The target was a LacI family DNA-binding transcriptional regulator from Pasteurellaceae.

Target sequence: MANGTSRNRRSSGRVTLADVAKVVGVGQMTVSRALRTPEMVSEPLRKRIEEAIIELGYIPHFSARQLASAESHNLVIVTTSISSTENTLILSALRKSVADSALQMVILIADQESWFQELINHAPQAIVFLNLDCPPNVREWIKNSNIPTVEIGAIKKNRFISVLELIATKQWRK

Starting binder sequence: MRRLKVRLFPKDGRAYMRIEAIDDETGEPIGYAVVEITKDNLDDYIKEILDYAINGKPFKYFKLKDPDPEIEE

Predicted complex (target, then binder):
């Protein structure tokens, strides 16, 4: 049945694990396995589950603490390992910005093929992409999940580091 | 949904930040700001960016959409 886009049970308004399972035509435990232990699920099935997650905007609740605490959420910062040292200026500003809130800052290094699955599993309340273009499938998931995002980079991609140096260190140098 | 694109760029030896609010339905900017960034103001602008994106607080420097502001470098 093609009526899976309607949210008939509006107690929370969020897409559930059951909604994903129904769209794919599998059991809920299969969907959970694809998220937590993807190597235990065949690649064709894992991709079908990923497509459903993206389309529906599913956000998992993996811990009882996350389920019980509606106010404690993650700000996930996605970056590459190559820029981590030079990113300190921006990372420091981000940390200061959330210091008085219930948000926790999580840094995710997007150097592994599984980083999108890891992003989903962190159940982000908000996402910052730091010197990294958001891929189309990730952007579709973000759109359908209504997660606020900030993309921070440079107009010319290879200039991000040098602009940060202008902000931080130009006046310090002799 | 609140999506921001923030792009850093240099001009005349100074650092600038272009901040665009994007409408996810159309993909078009709905507001923008260009500000000079220094060590002294970076934290405040990052906080305002997060406050807009996460909490919906007005970003006081946004202008109405300018169809094609020129961007150097």
């Amino acid at each position: 049945m093609a009526n899976g886009t309607s949210r008939n049970r509006r107690s929370s308004g969020r897409v559930t694990l059951a909604d994903v399972a129904k769209v794919v035509g599998v059991g809920q435990m299969t969907v959970s396995r694809a998220l937590r232990t993807p190597e235990m699920v065949s690649e064709p099935l894992r991709k079908r589950i990923e497509e459903a997650i993206i389309e529906l905007g599913y956000i998992p609740h993996f811990s009882a603490r996350q389920l019980a605490s509606a106010e404690s959420h993650n700000l996930v910062i996605v970056t590459t390992s190559i820029s981590s040292t030079e990113n300190t200026l921006i990372l420091s500003a981000l940390r200061k910005s959330v210091a008085d809130s219930a948000l926790q800052m999580v840094i995710l290094i997007a150097d592994q093929e599984s980083w999108f699955q890891e992003l989903i599993n962190h159940a982000p309340q908000a996402i910052v992409f730091l010197n990294l273009d958001c891929p189309p499938n990730v952007r579709e998931w973000i759109k359908n999940s209504n997660i606020p995002t900030v993309e921070i980079g440079a107009i010319k991609k290879n200039r991000f580091i040098s602009v940060l140096e202008l902000i931080a260190t130009k006046q310090w140098r002799k | 949904m609140r999506r921001l694109k923030v792009r850093l760029f240099p001009k005349d030896g100074r650092a600038y930040m272009r901040i665009e609010a994007i409408d996810d339905e159309t993909g078009e900017p709905i507001g923008y700001a260009v500000v000079e960034i220094t060590k002294d103001n970076l934290d405040d602008y990052i906080k305002e960016i997060l406050d807009y994106a996460i909490n919906g607080k007005p970003f006081k420097y946004f202008k109405l959409k300018d169809p094609d502001p020129e961007i150097e470098e």

All structures and binding effects described here are computed estimates and would need confirmation by experiment.

## Trial 1: Positions 9, 39, 46 and 73

The starting design, which served as the reference, received the changes Phe9 to Ile, Lys39 to Val, Ile46 to Trp and Glu73 to Tyr. Phe9, in the binder's first strand, had rested on target Ile155, loop residue Lys39 on target Ala168, and helical Ile46 on target Ala93 and Leu94. Glu73 had no lasting contact.

For this variant, binding probably deteriorated sharply, and the reference stood. No reliable pose emerged. Tryptophan may have been too bulky against the target helix, but its effect could not be separated from the others.

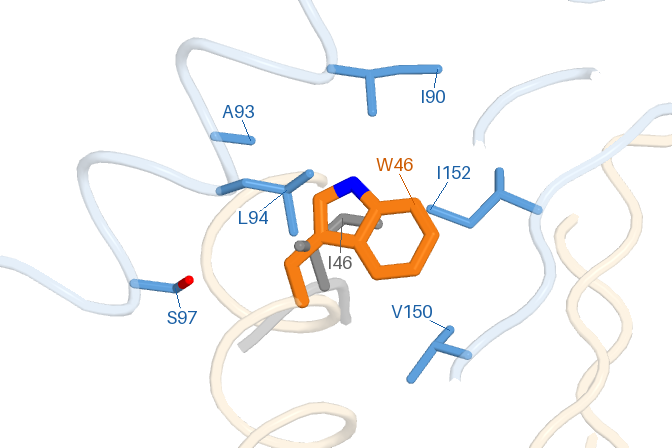
Ile46 to Trp near target Ala93 and Leu94, with the old side chain in gray, the new one in orange and target residues in blue. Here and below, any dashes link polar atoms that lie close in one sampled model; some don't hold up in repeat predictions, and the text doesn't count them.

## Trial 2: Positions 9, 13, 43 and 49

The changes were Phe9 to Leu, Gly13 to Met, Asp43 to Gly and Ile49 to Thr. Phe9 had met target Ile155, and loop residue Gly13 had grazed target Leu166. From the binder helix, Asp43 had touched target Ala93 and formed a salt bridge with Lys96, while Ile49 lay against target Val150.

Binding dropped steeply in the model, and the variant was discarded. It too could not be placed with confidence. Glycine and threonine both favor helices less than the residues they replaced, so a weakened binder helix was one possible cause.

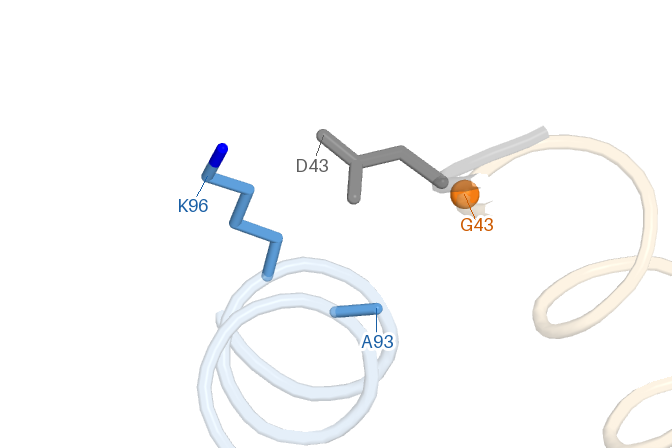
Asp43 to Gly near target Ala93 and Lys96, with the variant superimposed on the earlier design's pose.

## Trial 3: Positions 9 and 53

Phe9 to Val was paired with Ala53 to Ser. Phe9 had covered target Ile155, and helical Ala53 had only brushed target Pro148 and Val150.

Given these changes, predicted binding fell, leaving the reference in place. Val9 still met Ile155, and Ser53 lightly touched target residues 148 to 150. Binder Pro10 reached target Arg159, but backbone hydrogen bonds from binder Arg2 to target Thr149 and from Leu8 to Ile155 disappeared. Pairing between the binder and target strands thus seemed to fray at both ends. Every aliphatic replacement of Phe9 had accompanied a decline, hinting that its ring mattered.

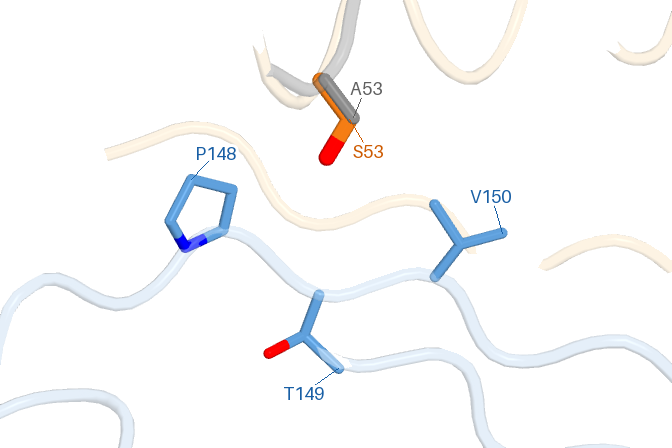
Ala53 to Ser beside target Pro148, Thr149 and Val150.

## Trial 4: Positions 3 and 73

This trial combined Arg3 to Gly with Glu73 to Asp. Arg3, in the first strand, had formed a salt bridge with target Glu151 while lying near the positively charged target Arg139. Terminal Glu73 had no regular partner.

For this pair, binding probably persisted unchanged, and the reference was kept. Gly3 made only glancing contact with target Thr149, as did Asp73 with target Lys156. The arginine's attraction and repulsion may have roughly cancelled, making it dispensable.

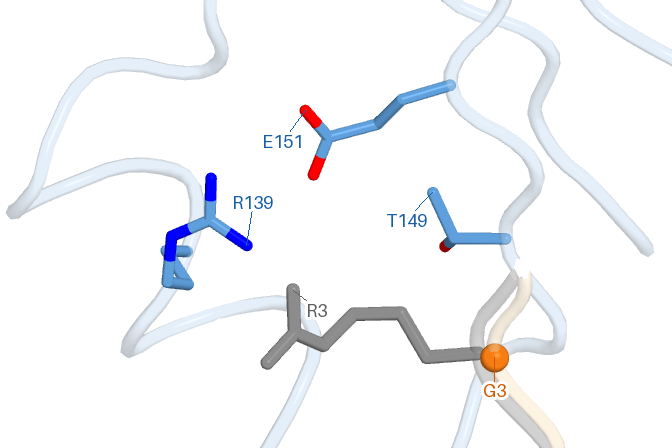
Arg3 to Gly near target Arg139, Thr149 and Glu151.

## Trial 5: Positions 8 and 71

The changes were Leu8 to Phe and Ile71 to Val. Leu8, in the first strand, had made backbone hydrogen bonds with target Gly153 and Ile155 and nestled against Phe160, Val163 and Leu164. Ile71, in the tail, had no stable contact.

Modelled binding declined, so neither change was retained. Phe8 reached target Ile90 and Ile152 and kept Phe160 and Val163, but lost Leu164 and the bond to Ile155. Val71 remained uninvolved. The larger ring may have displaced the strand enough to outweigh its new hydrophobic contacts.

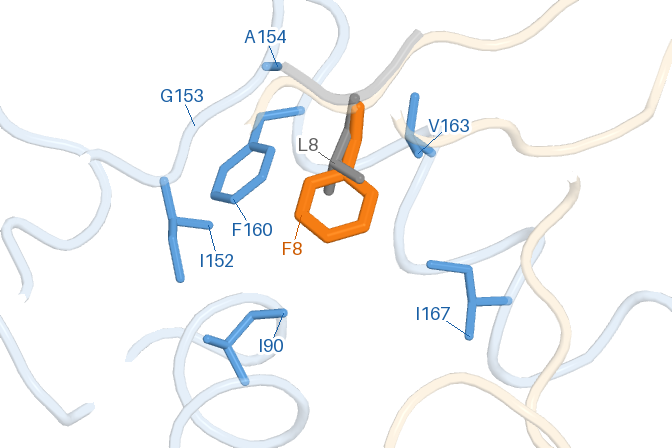
Leu8 to Phe among target Ile90, Ile152, Phe160 and Val163.

## Trial 6: Positions 4 and 7

The first strand received Leu4 to His and Arg7 to Leu. Leu4 had lain on target Val150, its backbone bonded to Thr149 and Glu151. Arg7 had formed a salt bridge with target Glu151 and touched Ala154 and Ile155.

With these changes, predicted binding fell markedly, and the variant was set aside. His4 preserved the leucine's contacts, whereas Leu7 kept only Ile155. The backbone bond between binder Arg2 and target Thr149 also vanished. Either a polar ring against valine or the missing salt bridge could have been responsible.

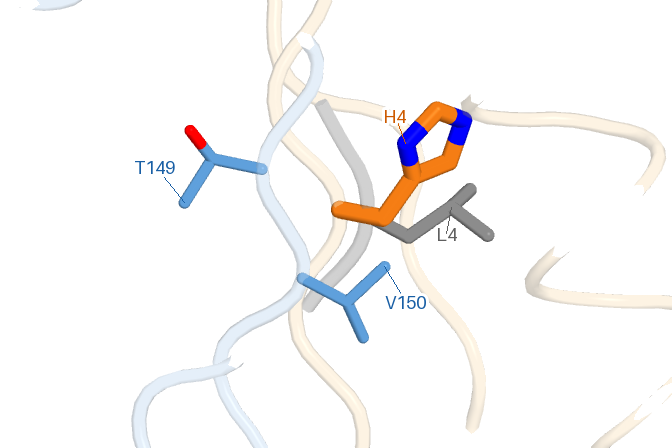
Leu4 to His beside target Thr149 and Val150.

## Trial 7: Positions 14 and 43

Arg14 to Asn accompanied Asp43 to Ser. Arg14, in the binder's second strand, had skimmed target Leu166, and Asp43 had contacted target Ala93 and paired with Lys96.

For this variant, binding probably stayed as it was, and so did the reference. Asn14 hydrogen-bonded to target Lys170, and Ser43 touched Ala93 and Lys96 without a salt bridge. The binder helix gained contact with target Ser97 but lost some with Ile90 and Leu94. The salt bridge therefore appeared inessential, although the new contacts may have compensated for it.

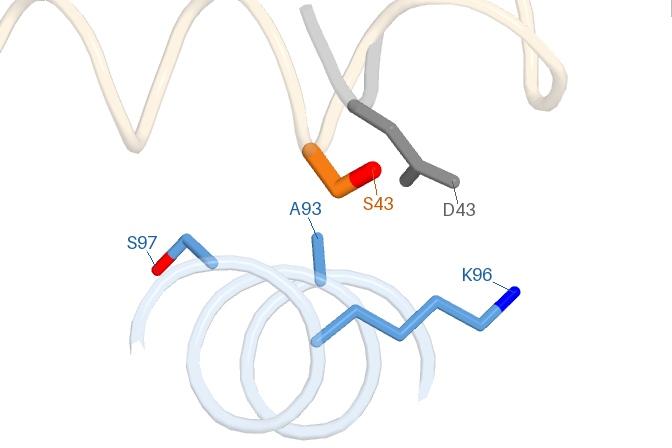
Asp43 to Ser near target Ala93, Lys96 and Ser97.

## Trial 8: Positions 8 and 73

The changes were Leu8 to Glu and Glu73 to Lys. Leu8 had occupied the hydrophobic patch of target Phe160, Val163 and Leu164, while Glu73 had no settled contact.

Binding dropped according to the model, and the reference was retained. Glu8 kept its backbone pairing and hydrogen-bonded to the backbone of target Ala154, but no longer met Phe160 or Leu164. Lys73 found no partner. Placing a carboxylate in nonpolar surroundings probably cost more than the new bond returned.

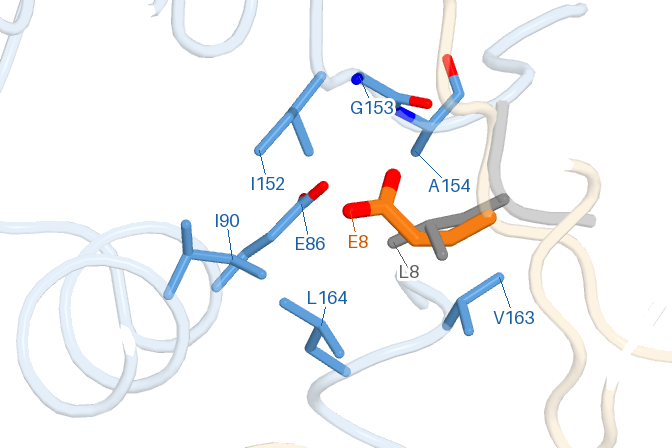
Leu8 to Glu near target Gly153, Ala154, Val163 and Leu164.

## Trial 9: Positions 3 and 53

Arg3 to Tyr was combined with Ala53 to Leu. Arg3 had sat between the opposite charges of target Arg139 and Glu151, and Ala53 had scarcely reached target Pro148 and Val150.

Given this pair, predicted binding rose, and the variant became the reference. Tyr3 lay against target Arg139, Ile142, Thr149 and Glu151, hydrogen-bonding to the last. Leu53 settled on target Pro148, Thr149 and Val150. Tyrosine plausibly kept a polar link while removing a repulsion, and leucine seemed to fill space that alanine and serine left open. Their separate contributions were not resolved.

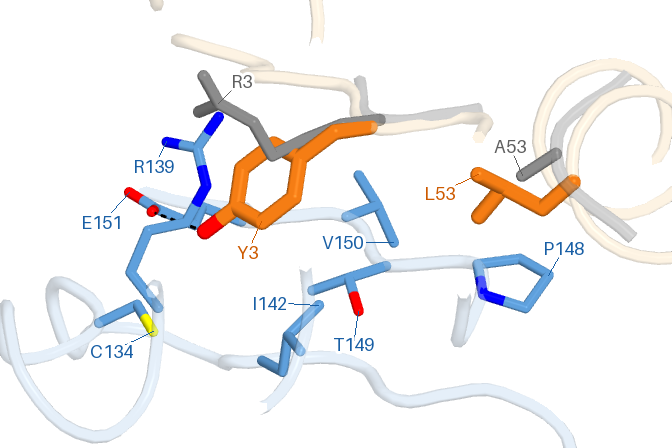
Arg3 to Tyr and Ala53 to Leu near target Arg139, Ile142 and residues 148 to 151.

## Trial 10: Positions 4, 10, 42 and 73

The changes were Leu4 to Ile, Pro10 to Phe, Leu42 to Ile and Glu73 to Tyr. Leu4 had rested on target Val150, Pro10 at the strand's end on target Val163, and helical Leu42 on target Leu89 and Ile90. Glu73 had no persistent contact.

For this combination, binding probably remained level, and it was not adopted. Ile4 reproduced the leucine's contacts, Phe10 met target Asn158 and Leu166, and Tyr73 stayed free. Ile42 only grazed target Ile90 and Ile167. New salt bridges, from binder Arg7 to target Asp133 and from Asp24 to Arg139, may have offset that looser packing.

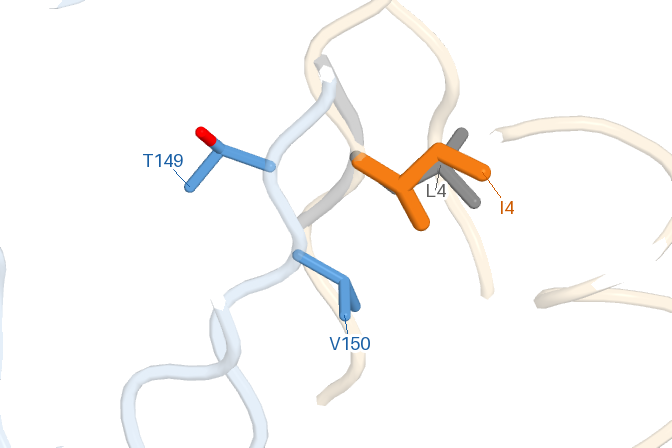
Leu4 to Ile beside target Thr149 and Val150.

## Trial 11: Positions 1, 9, 27 and 50

This trial introduced Met1 to Ser, Phe9 to Tyr, Gly27 to Asn and Leu50 to Met. Met1 had touched target Ile142, Lys143, Asn146 and Ile147, and Phe9 target Ile155. Loop residue Gly27 had no consistent partner, and helical Leu50 had met target Leu94.

Binding increased in the model, and all four changes entered the new reference. Ser1 kept only Asn146, while Tyr9 preserved an aromatic ring on Ile155. Asn27 hydrogen-bonded to target Arg139, which also formed a salt bridge with binder Asp24. Met50 reached target Leu75, Leu94, Ser97 and Val128, although binder Ile49 lost contact with target Val150. The flexible methionine and the polar contacts around Arg139 were both plausible sources of the gain.

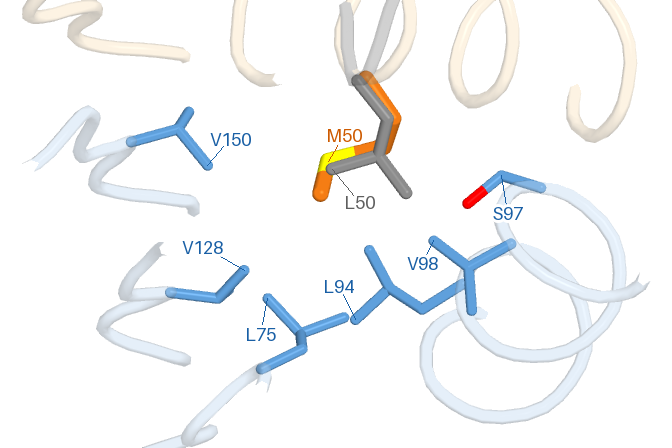
Leu50 to Met among target Leu75, Leu94, Ser97 and Val128.

## Trial 12: Positions 37 and 70

Two loop positions received Ile37 to Val and Glu70 to Lys. Ile37 had leaned on target Ile167, whereas Glu70 had no lasting contact.

With these changes, predicted binding stayed level, and the reference stood. Val37 still met Ile167, and Lys70 remained unengaged. A slightly smaller branched side chain apparently sufficed.

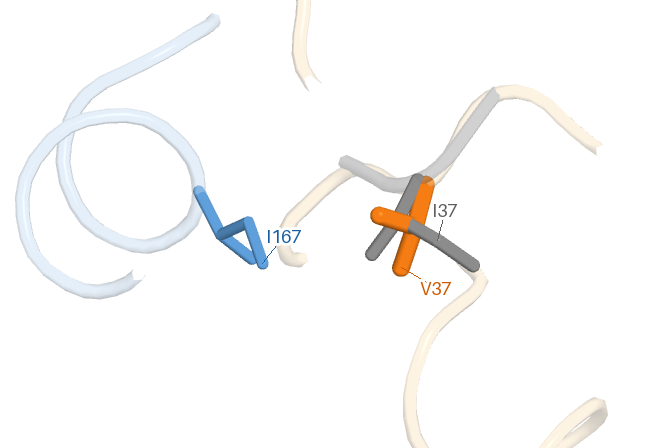
Ile37 to Val against target Ile167.

## Trial 13: Positions 1 and 6

Ser1 to His was paired with Val6 to Leu. Ser1 had touched target Asn146. Val6, midway along the first strand, had lain on target Val150 and Ile152, its backbone bonded to Glu151 and Gly153.

For this variant, binding probably changed little, and it was not carried forward. His1 added target Ile142 and Ile147, hydrogen-bonding to the latter's backbone, and Leu6 kept the valine's contacts. Binder Met50 lost target Val128. The extra terminal contacts may have been too exposed to contribute much.

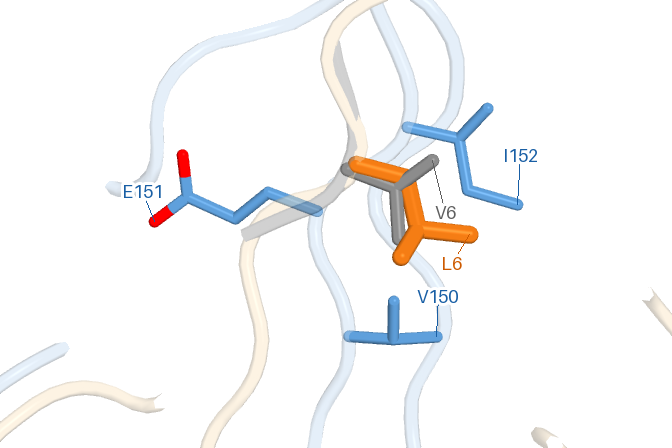
Val6 to Leu beside target Val150, Glu151 and Ile152.

## Trial 14: Positions 36 and 53

The changes were Glu36 to Asp and Leu53 to Ile. Glu36, in the binder's third strand, had no regular target contact, and Leu53 had covered target Pro148, Thr149 and Val150.

Modelled binding held steady, leaving the reference unaltered. Asp36 found no partner, and Ile53 kept Pro148 and Val150 but lost Thr149. Hydrophobic bulk seemed to matter more here than exact branching.

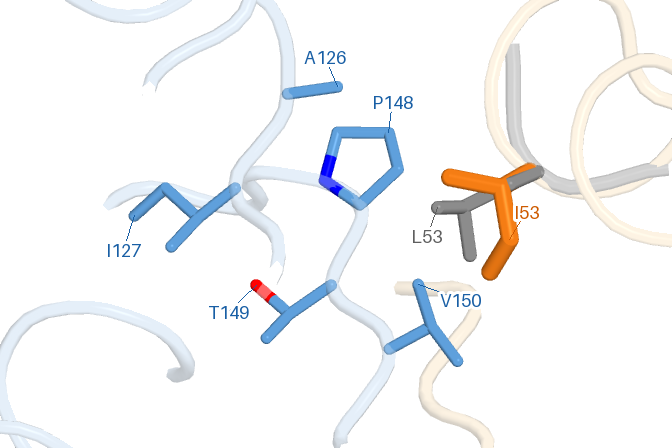
Leu53 to Ile near target Pro148, Thr149 and Val150.

## Trial 15: Positions 6 and 50

Val6 to Trp was combined with Met50 to Tyr. Val6 had rested on target Val150 and Ile152, and Met50 on target Leu75, Leu94, Ser97 and Val128.

Given these changes, predicted binding fell, and the variant was discarded. Trp6 kept the valine's contacts. Tyr50 left Leu75, Leu94 and Val128, lying instead against target Ser97, Val98 and Leu103 and hydrogen-bonding to Ser101. The rigid tyrosine may not have fitted where methionine had, or the tryptophan may have crowded it out.

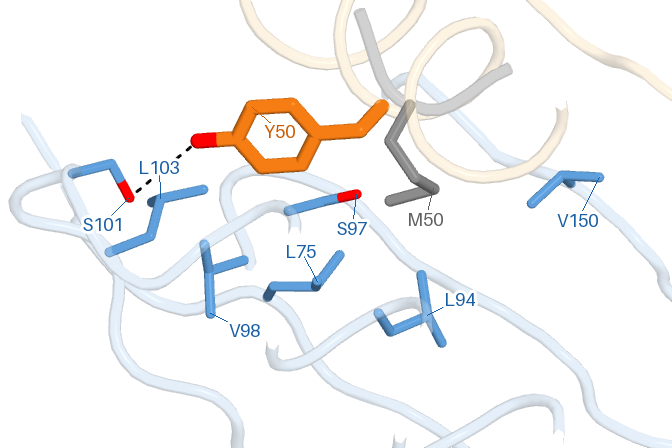
Met50 to Tyr near target Leu94, Ser97, Val98, Ser101 and Leu103.

## The resulting design

The best design came from trial 11 and differed from the start by Met1 to Ser, Arg3 to Tyr, Phe9 to Tyr, Gly27 to Asn, Leu50 to Met and Ala53 to Leu. It was predicted to bind better than the starting design, with a confidently modelled interface.

Final binder sequence: SRYLKVRLYPKDGRAYMRIEAIDDETNEPIGYAVVEITKDNLDDYIKEIMDYLINGKPFKYFKLKDPDPEIEE

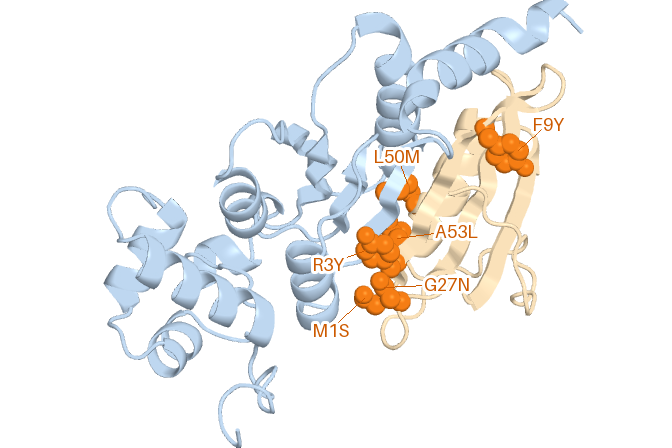
The final complex, with the target in pale blue, the binder in pale orange and side chains that differ from the start as orange spheres.

The predictions favored a binder whose residues 2 to 8 paired through the backbone with target residues 149 to 155. That strand was best furnished with aliphatic side chains: leucine or isoleucine at 4, valine or leucine at 6, and leucine at 8 against target Phe160 and Val163. An aromatic ring at 9 covered target Ile155. Around target Arg139, the favored arrangement was binder Tyr3, supported by Asp24 and Asn27.

On the binder helix, the predictions favored retaining Leu42 and Ile46 against target residues 89 to 94, with methionine at 50 reaching target Leu75 and Val128, and leucine or isoleucine at 53 covering target Pro148 and Val150. Isoleucine or valine at 37 served against target Ile167, while the binder's tail contributed little.

The clearest things to avoid were a charge or an aromatic ring at binder position 8. Aliphatic residues at 9, bulky rings at 6, 46 or 50, histidine at 4, leucine at 7, and glycine at 43 or threonine at 49 also accompanied weaker predicted binding, though each was tested only alongside other changes.